A nanobody against a bacterial acyl dehydratase

The surface covered by this nanobody lay on an acyl dehydratase from Pseudomonadota. It took in a helix near the N-terminus, the loop after it, part of a strand and a helix from the middle of the chain, offering greasy side chains, exposed backbone and a few charges.

The target sequence: MATLEEIYHTCLYWDELEVGTEFSTAGRTITEADVVGFAGLTADFNRAHVDEEFAQQGPFGKRIAHGLLVASISVGLATRSMVHQLIETTQIAVMENTIKFVKPTLIGDTIHVDISVIEKRETSNPKRGVTIFRRLTKNQKGETLIDSRVVYLMKTRSITECLS

The starting nanobody: QVQLQESGGGLVQPGGSLTLSCAASGYTSDIGVMGWFRQAPGKENEGVAAIYKYVNRKTYADSVKGRFTISRDNAKDTVYLRMNSLKPEDTAIYYCASIDQENVRRREFEYWGQGTQVTVSS

Folding the sequences together gives this model.
Amino acid sequence: MATLEEIYHTCLYWDELEVGTEFSTAGRTITEADVVGFAGLTADFNRAHVDEEFAQQGPFGKRIAHGLLVASISVGLATRSMVHQLIETTQIAVMENTIKFVKPTLIGDTIHVDISVIEKRETSNPKRGVTIFRRLTKNQKGETLIDSRVVYLMKTRSITECLS
Amino acid sequence: QVQLQESGGGLVQPGGSLTLSCAASGYTSDIGVMGWFRQAPGKENEGVAAIYKYVNRKTYADSVKGRFTISRDNAKDTVYLRMNSLKPEDTAIYYCASIDQENVRRREFEYWGQGTQVTVSS
Repeated sequence: MATLEEIYHTCLYWDELEVGTEFSTAGRTITEADVVGFAGLTADFNRAHVDEEFAQQGPFGKRIAHGLLVASISVGLATRSMVHQLIETTQIAVMENTIKFVKPTLIGDTIHVDISVIEKRETSNPKRGVTIFRRLTKNQKGETLIDSRVVYLMKTRSITECLS
Repeated sequence: QVQLQESGGGLVQPGGSLTLSCAASGYTSDIGVMGWFRQAPGKENEGVAAIYKYVNRKTYADSVKGRFTISRDNAKDTVYLRMNSLKPEDTAIYYCASIDQENVRRREFEYWGQGTQVTVSS
């Protein structure tokens, strides 16, 4: 008799991702509390992030969020996506994350991340493969704020064990 | 916040075919996996088939492989179960169910339809 386990698997292997696969994350509003907390956590008190009087005289007319705060939140959003949840036990390592800051993020912006598989590579070990994701962090107007490339090392299907 | 409505059940002869539909409404963009389950009188609920969003994965219980086909029409938020070569053992109430994208690791389907009866009479 069939069980839930027979029809429902909670992991994805390198072989099952296709170049051109696209998916998106939920939205997340960037708040003043996020910016203040990140400044305190990291000691990045650059006046553009923490001094509204200073920022009003600057190129953006108001305080902006730290680029790395927004990049960090973007990673968090990505990990909650279906694809990343299913590869949680089949990923071996994140090898590289290349981050380009395209536009500032303002307090109050709602961001989400559009993710695509842009490249797959075999390795000398047939039990492992490389997947490259492109992550585009976008605001409520559809503008790209961050453009990043993330290189994952993953298990291939020849390793059939799937951890629950 | 997802509602599922099955249709397409009925009475069919052994060897016949039937197609079930499951229309999703509400927060359908949240759906990650949809599946079909069935329960015969006095028996435990069992998985029949599942289809995953974003990836090319469809799964089937061994008892239905080669006879049943699951498919999805994303434009209509509808999942289908085409059942061929039906046997009396396939008689059951068939339920559509879904898991939201954020919960795909939990191994519990969150939303369930009301069910549709399939009877394979001899």

None of these binders was made or assayed, so every structure and binding effect is a prediction. Numbering runs sequentially along each chain, without an antibody scheme. Mutations were always in the binder, and each mutant was built on and compared with the current lead, initially the starting nanobody.

We begin with Thr59Trp, Arg105Tyr and Arg107Lys. In CDR2, Thr59 had lain against target Ile7 and hydrogen-bonded to its backbone. In CDR3, Arg105 had engaged target Gln85 and Glu88, and Arg107 target Ser164. The trio probably impaired binding severely. No reliable pose emerged, though tryptophan may have been too bulky for threonine's place.

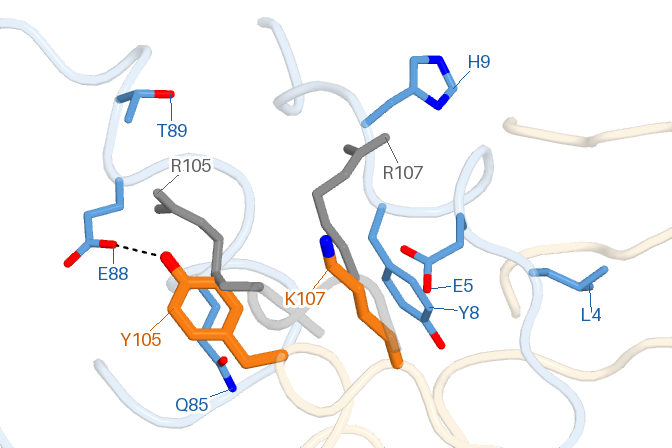
Arg105Tyr and Arg107Lys near target Tyr8, Gln85 and Glu88, with old side chains gray, new ones orange and target residues blue. The close-ups each come from a single predicted structure, whose polar contacts are dashed; some don't hold up in repeat predictions, and the text doesn't count them.

Tyr52Phe and Lys53Arg were both in CDR2. Tyr52 had rested on target Tyr8 and Met82 and bonded to the His9 backbone, while Lys53 grazed Met82. What this mutant did to predicted binding was reduce it. Phe52 met target Tyr8 and Leu86, and Arg53 remained peripheral. Without a hydroxyl, the ring lost the His9 bond, a plausible cost.

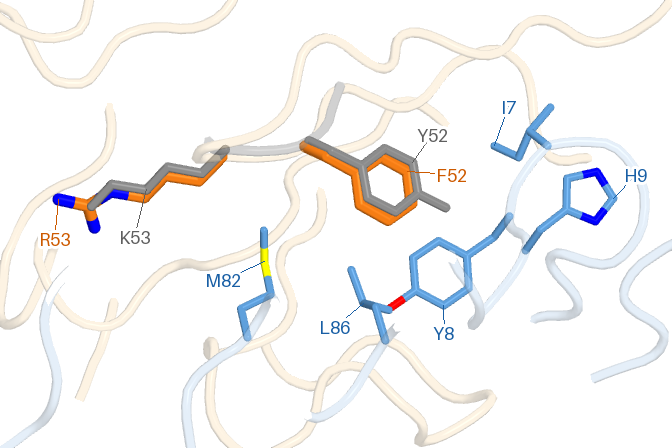
Tyr52Phe and Lys53Arg beside target Tyr8, His9, Met82 and Leu86.

Lys53Arg returned with Met34Val, at a CDR1 position that had no lasting target contact. Upon these mutations, the modelled complex formed more readily, and both were carried forward. Val34 stayed off the target and Arg53 still only brushed target Met82, so contacts did not explain the gain. It did make Phe52 the likelier culprit in the previous mutant.

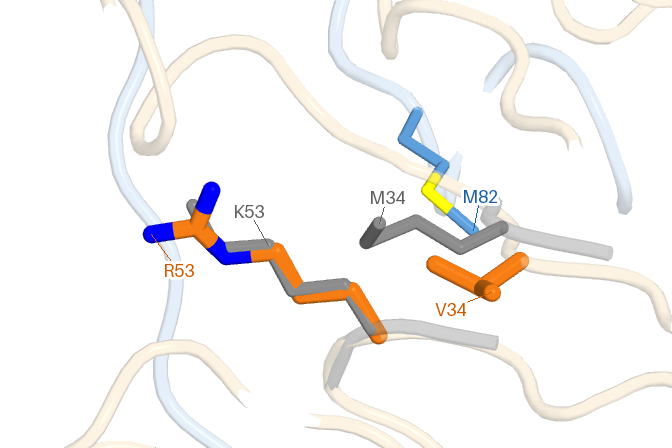
Lys53Arg and Met34Val with target Met82.

Next came Gly32Ala, Val104Thr and Arg107Tyr. Gly32 in CDR1 had skimmed target Met82, and Arg107 target Leu4, Tyr8 and Ser164. Val104 had nestled among target Met82, Gln85 and Leu86, its backbone bonded to Tyr8. The mutant's predicted binding fell far below the current lead's. Ala32 and Tyr107 added packing, and Thr104 bonded to Gln85 but lost Leu86. A hydroxyl may have suited that greasy spot poorly.

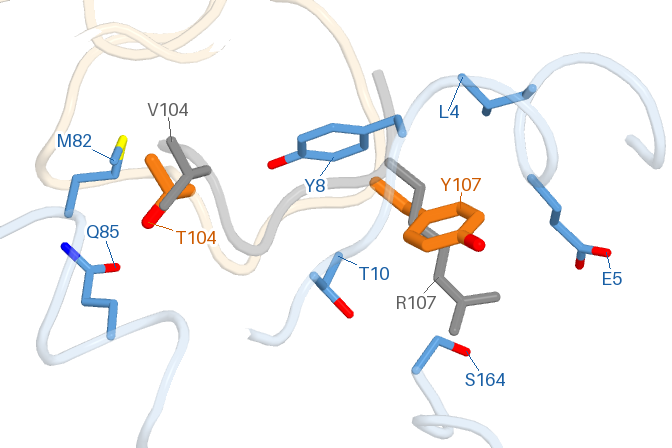
Val104Thr and Arg107Tyr among target Tyr8, Met82, Gln85 and Ser164.

Tyr54Val, Arg105Ile and Arg106Lys followed. Tyr54 had covered target Phe23 and Met82, Arg105 had bonded to Gln85 and paired with Glu88, and Arg106 had brushed Tyr8 and Thr10. The short version: likely no change in binding, so the lead stayed. Val54 kept only Phe23, Ile105 merely leaned on Gln85, and Lys106 had no stable partner. The Glu88 salt bridge therefore seemed dispensable.

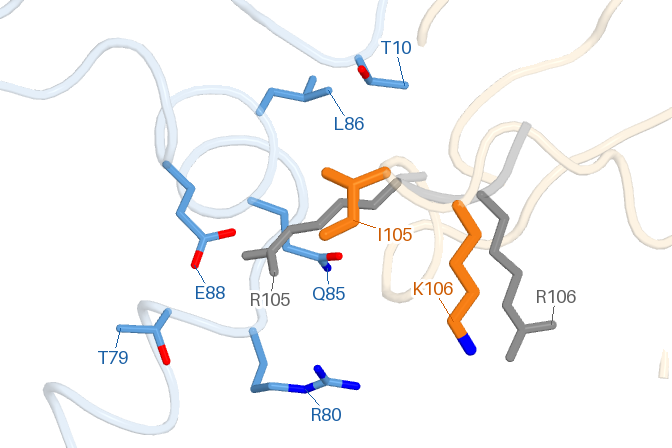
Arg105Ile and Arg106Lys near target Thr10, Gln85 and Glu88.

Then we had Val33Leu and Val55Lys, whose valines had sat on target Tyr8 and Leu12, respectively. The predicted call was greatly reduced binding. The mutant found no dependable pose. Leucine might have crowded Tyr8, or lysine might have put a charge against hydrophobic Leu12.

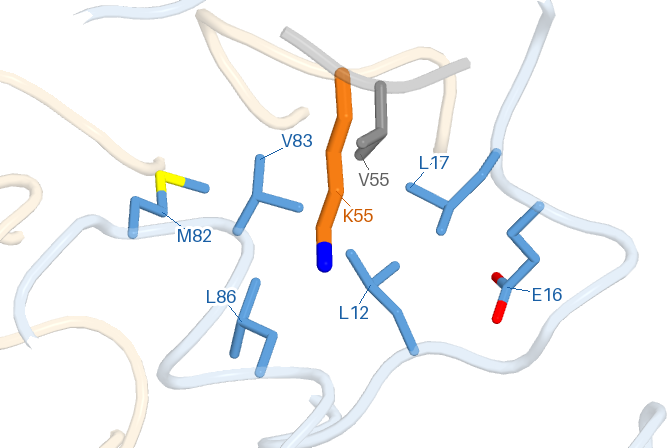
Val55Lys, laid onto the earlier design's pose, near target Leu12, Glu16 and Val83.

Arg53Val and Val104Met changed a residue at the fringe of target Met82 and one seated against Met82, Gln85 and Leu86. Together they probably impaired binding. Val53 remained marginal, while Met104 kept valine's partners and added a backbone bond to Gln85. The contacts gave no clear reason, although a flexible methionine generally costs more to hold still.

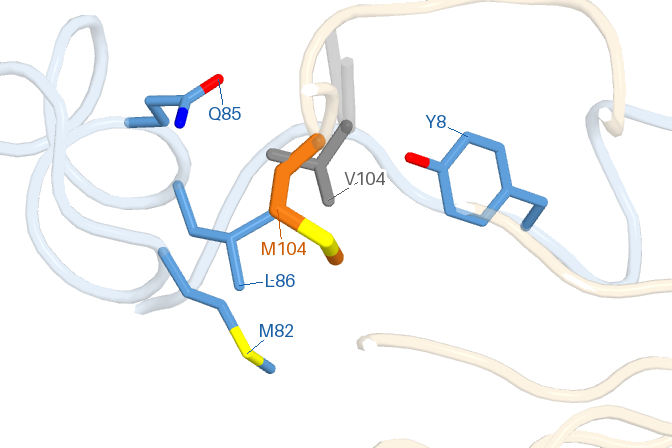
Val104Met against target Tyr8, Met82, Gln85 and Leu86.

Tyr52Leu and Arg57Ser altered two neighbors of the target loop. Tyr52 had bonded to the backbone of target His9. Arg57 had bonded to the His9 and Cys11 backbones, lain on Leu12 and formed a salt bridge with Glu16. What the pair did to computed binding was weaken it. Leu52 touched Tyr8, Leu12 and Met82, but Ser57 scarcely reached the target. All those polar links disappeared, and packing apparently could not replace them.

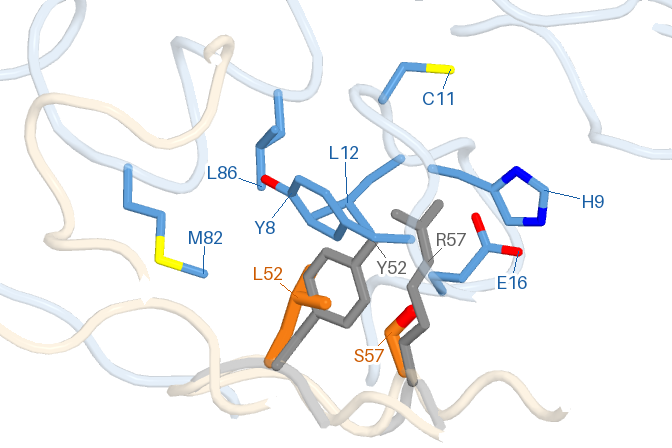
Tyr52Leu and Arg57Ser along target His9, Cys11, Leu12 and Glu16.

Tyr52Leu was also combined with Arg53Lys and Ile99Gln. Besides the tyrosine's hold on the target loop, this involved Arg53's light touch on target Met82 and, in CDR3, Ile99's packing on Tyr8. With these mutations, the complex was predicted to form less readily. The pose shifted: Leu52 met Ile7 and Met82, Lys53 lost contact, and Gln99 stayed on Tyr8. Binder Val33 left Tyr8, and Phe37 and Ala50 left Ile7, suggesting a looser grip around the first helix.

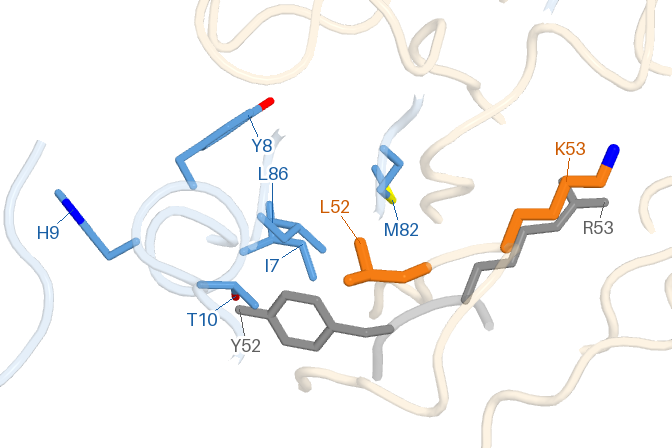
Tyr52Leu and Arg53Lys near target Ile7, Tyr8, His9 and Met82.

In the Tyr54Gln and Thr59Asp mutant, the original residues had covered target Phe23 and Met82 and bonded to the Ile7 backbone, respectively. Its predicted binding badly underperformed the current lead. Gln54 kept only Phe23, Asp59 touched Ile7 without the bond, and binder Arg57 lost its bond to His9. A charged aspartate cannot donate a hydrogen bond to a backbone carbonyl, which may have contributed.

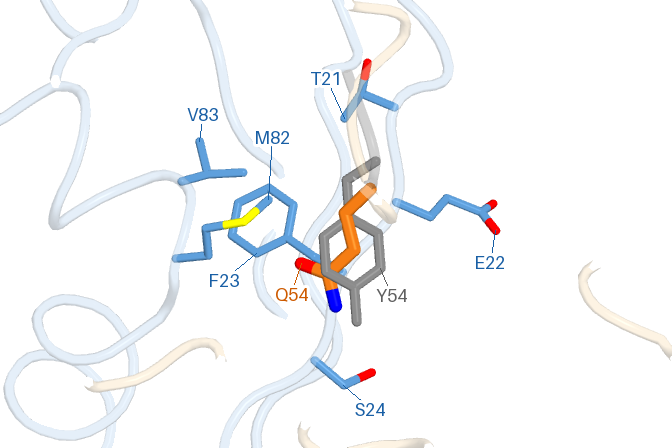
Tyr54Gln beside target Phe23, Met82 and Val83.

Val33Glu and Tyr52Lys replaced two residues that had lain against target Tyr8, with Tyr52 also reaching Met82 and His9. In short, binding was likely much worse. No trustworthy pose was found. Burying charges against an aromatic ring and a methionine was presumably costly.

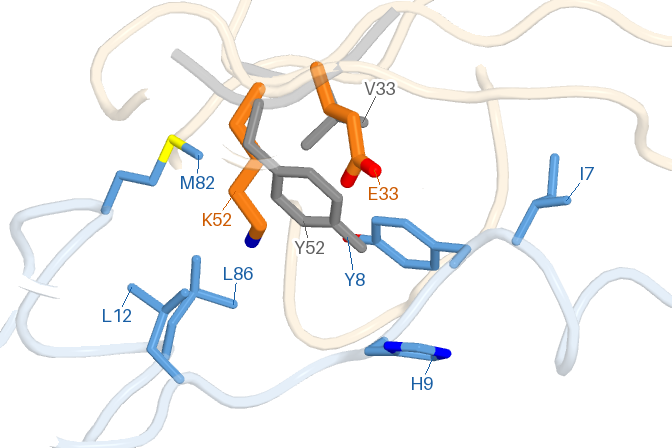
Tyr52Lys and Val33Glu, laid onto the earlier design's pose, near target Tyr8, His9 and Met82.

We turn to Ile99Thr and Arg107Thr. Ile99 had rested on target Tyr8, and Arg107 had skimmed Leu4, Tyr8 and Ser164. The prediction here was reduced binding. Thr99 still met Tyr8, Thr107 remained marginal, and binder Arg57 came off target Leu12. The smaller, more polar residue at 99 perhaps covered the ring less well.

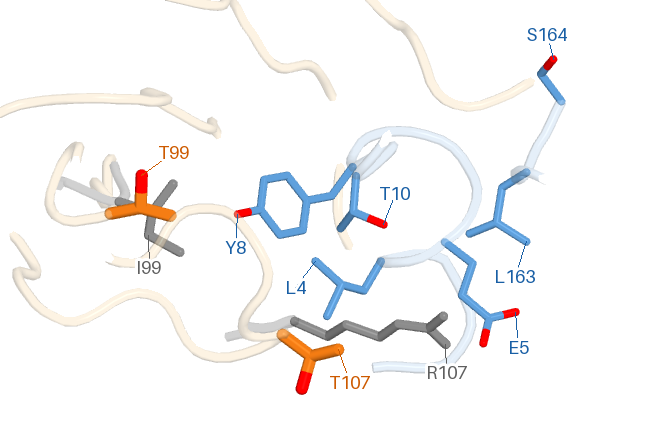
Arg107Thr and Ile99Thr around target Leu4, Tyr8 and Ser164.

Ile99Met, Val104Tyr and Arg107Lys changed three CDR3 residues around target Tyr8, with Val104 also tucked against Met82, Gln85 and Leu86. They probably impaired binding greatly. No convincing pose resulted, and one possible cause was a tyrosine too large for valine's niche.

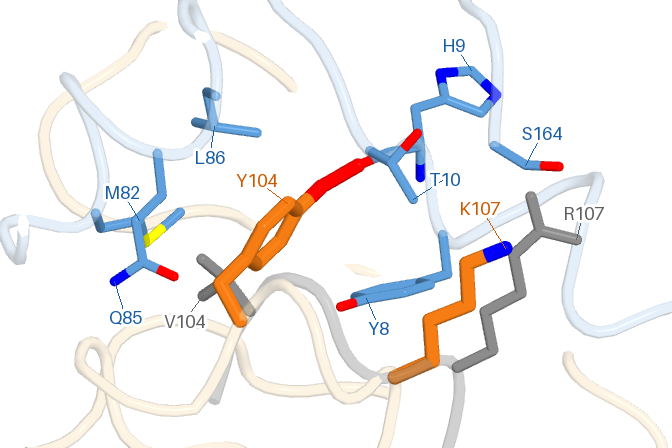
Val104Tyr and Arg107Lys near target Tyr8, Met82, Gln85 and Leu86.

Val55Ile and Arg107Gly acted on the contact with target Leu12 and the glancing one with Leu4, Tyr8 and Ser164. What this mutant did to predicted binding was improve it, and it became the current lead. Ile55 stayed on Leu12 and Gly107 hardly touched the target. Although binder Arg57 left Leu12, framework Phe37 gained target Met1, and framework Asn45 and Gly47 formed backbone bonds with Ala2. Removing the arginine may have let the target's N-terminus settle, or isoleucine may have covered Leu12 better.

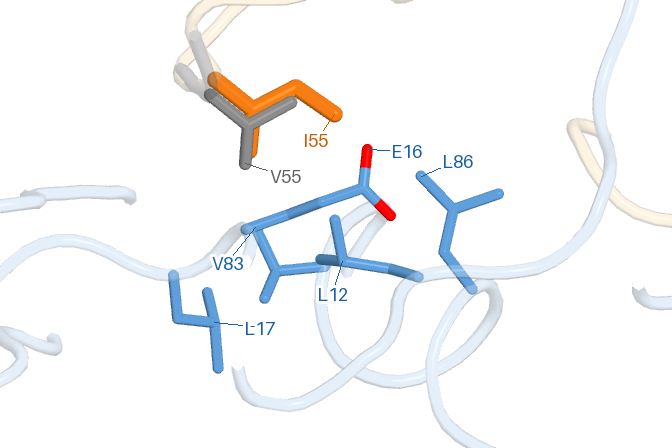
Val55Ile beside target Leu12, Val83 and Leu86.

Arg53Lys and Ile99Pro revisited the edge of target Met82 and the packing on Tyr8. Upon these changes, the modelled complex formed less readily. Lys53 lost contact, Pro99 only grazed Tyr8, and several framework contacts with target Met1 and Ala2 vanished. Proline probably covered the ring poorly and may have bent CDR3.

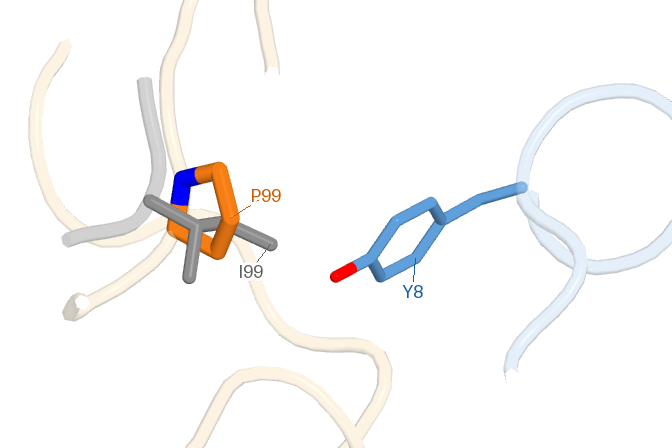
Ile99Pro next to target Tyr8.

Ile55Tyr and Val104Thr replaced the residues on target Leu12 and on the Met82, Gln85 and Leu86 patch. The mutant's computed binding trailed the current lead by a wide margin. Tyr55 spread onto target Thr21, Phe23 and Val83, and binder Asn56 gained bonds to the target backbone. However, Thr104 lost Gln85 and Leu86, and framework contacts with the N-terminus fell away. The new contacts apparently could not offset those losses.

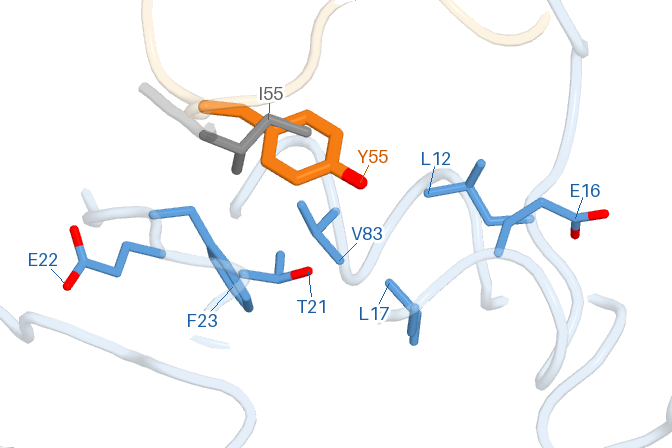
Ile55Tyr, with the old binder laid onto the new pose, near target Leu12, Thr21, Phe23 and Val83.

Asp100Pro, Asn103Tyr and Arg105Thr all lay in CDR3. Asp100 had no regular partner, Asn103 had brushed target Tyr8 and Gln85, and Arg105 had touched Gln85 and paired with Glu88. The short version: likely better binding, and all three entered the lead. Pro100 stayed off the target and Tyr103 only skimmed Gln85. Thr105 gave up the salt bridge but lay against Thr10 and Gln85, and its backbone and that of binder Arg106 bonded to Tyr8. Binder Val33 and Tyr52 no longer pressed on that ring. The mutations may jointly have shaped CDR3 for backbone bonding.

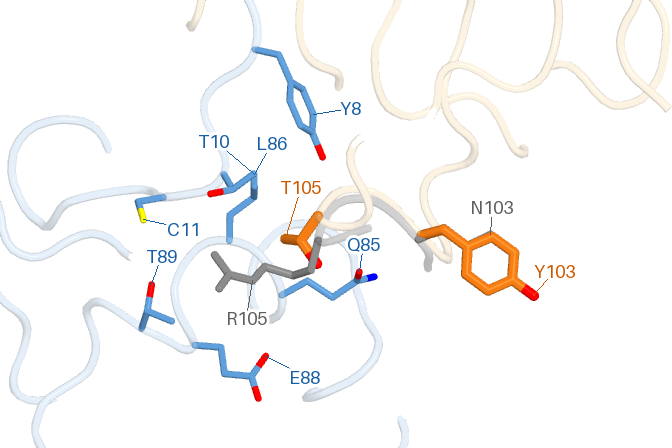
Arg105Thr and Asn103Tyr near target Tyr8, Thr10, Gln85 and Glu88.

Now consider Gly32Asn and Tyr54Ile. Gly32 had grazed target Met82, and Tyr54 had spanned Phe23, Met82 and Val83. The predicted call was sharply reduced binding. Asn32 pressed on Met82, Ile54 lost Val83, and binder Tyr52 and Asn56 lost bonds to target Ile7 and Glu18. Since an earlier mutant had tolerated valine at 54, crowding at 32 was a reasonable suspect.

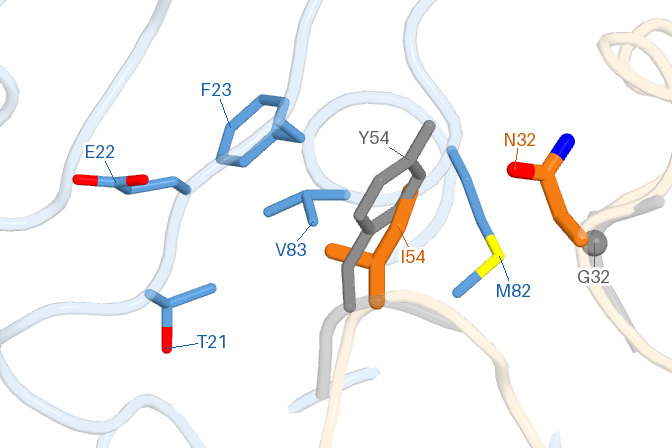
Tyr54Ile and Gly32Asn beside target Phe23, Met82 and Val83.

The best design overall thus carried Met34Val, Lys53Arg, Val55Ile, Asp100Pro, Asn103Tyr, Arg105Thr and Arg107Gly. It was predicted to bind far better than the start, with a confidently modelled interface.

Its sequence: QVQLQESGGGLVQPGGSLTLSCAASGYTSDIGVVGWFRQAPGKENEGVAAIYRYINRKTYADSVKGRFTISRDNAKDTVYLRMNSLKPEDTAIYYCASIPQEYVTRGEFEYWGQGTQVTVSS

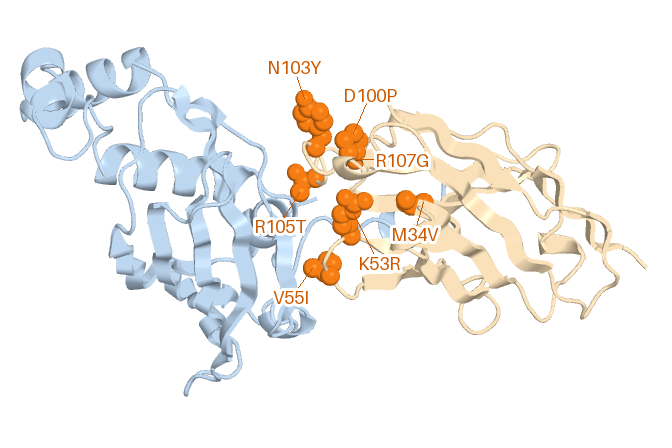
The final complex, with the target pale blue, the binder pale orange and side chains that differ from the start as orange spheres.

So what did this target want? Mutations always came in groups, so preferences at single positions remain inferences. The predictions favored hydrogen bonds to the target backbone from Ile7 to Cys11, supplied by binder Tyr52, Arg57 and Thr59, with Arg57 also pairing with target Glu16. They favored compact, branched hydrophobic residues: binder Ile55 on target Leu12, Ile99 on Tyr8, and Val104 against Met82 and Leu86. Binder Tyr54 covered target Phe23, though a ring there seemed less essential. Small residues at binder 105 and 107 accompanied a CDR3 backbone bonded to target Tyr8, while the framework held the N-terminus.

The predictions disfavored enlarging binder Gly32, placing charges at 33, 52 or 55, replacing Thr59 with bulk or acid, and making 99 or 104 polar. Neither extra contacts nor the salt bridge to target Glu88 reliably signalled better predicted binding.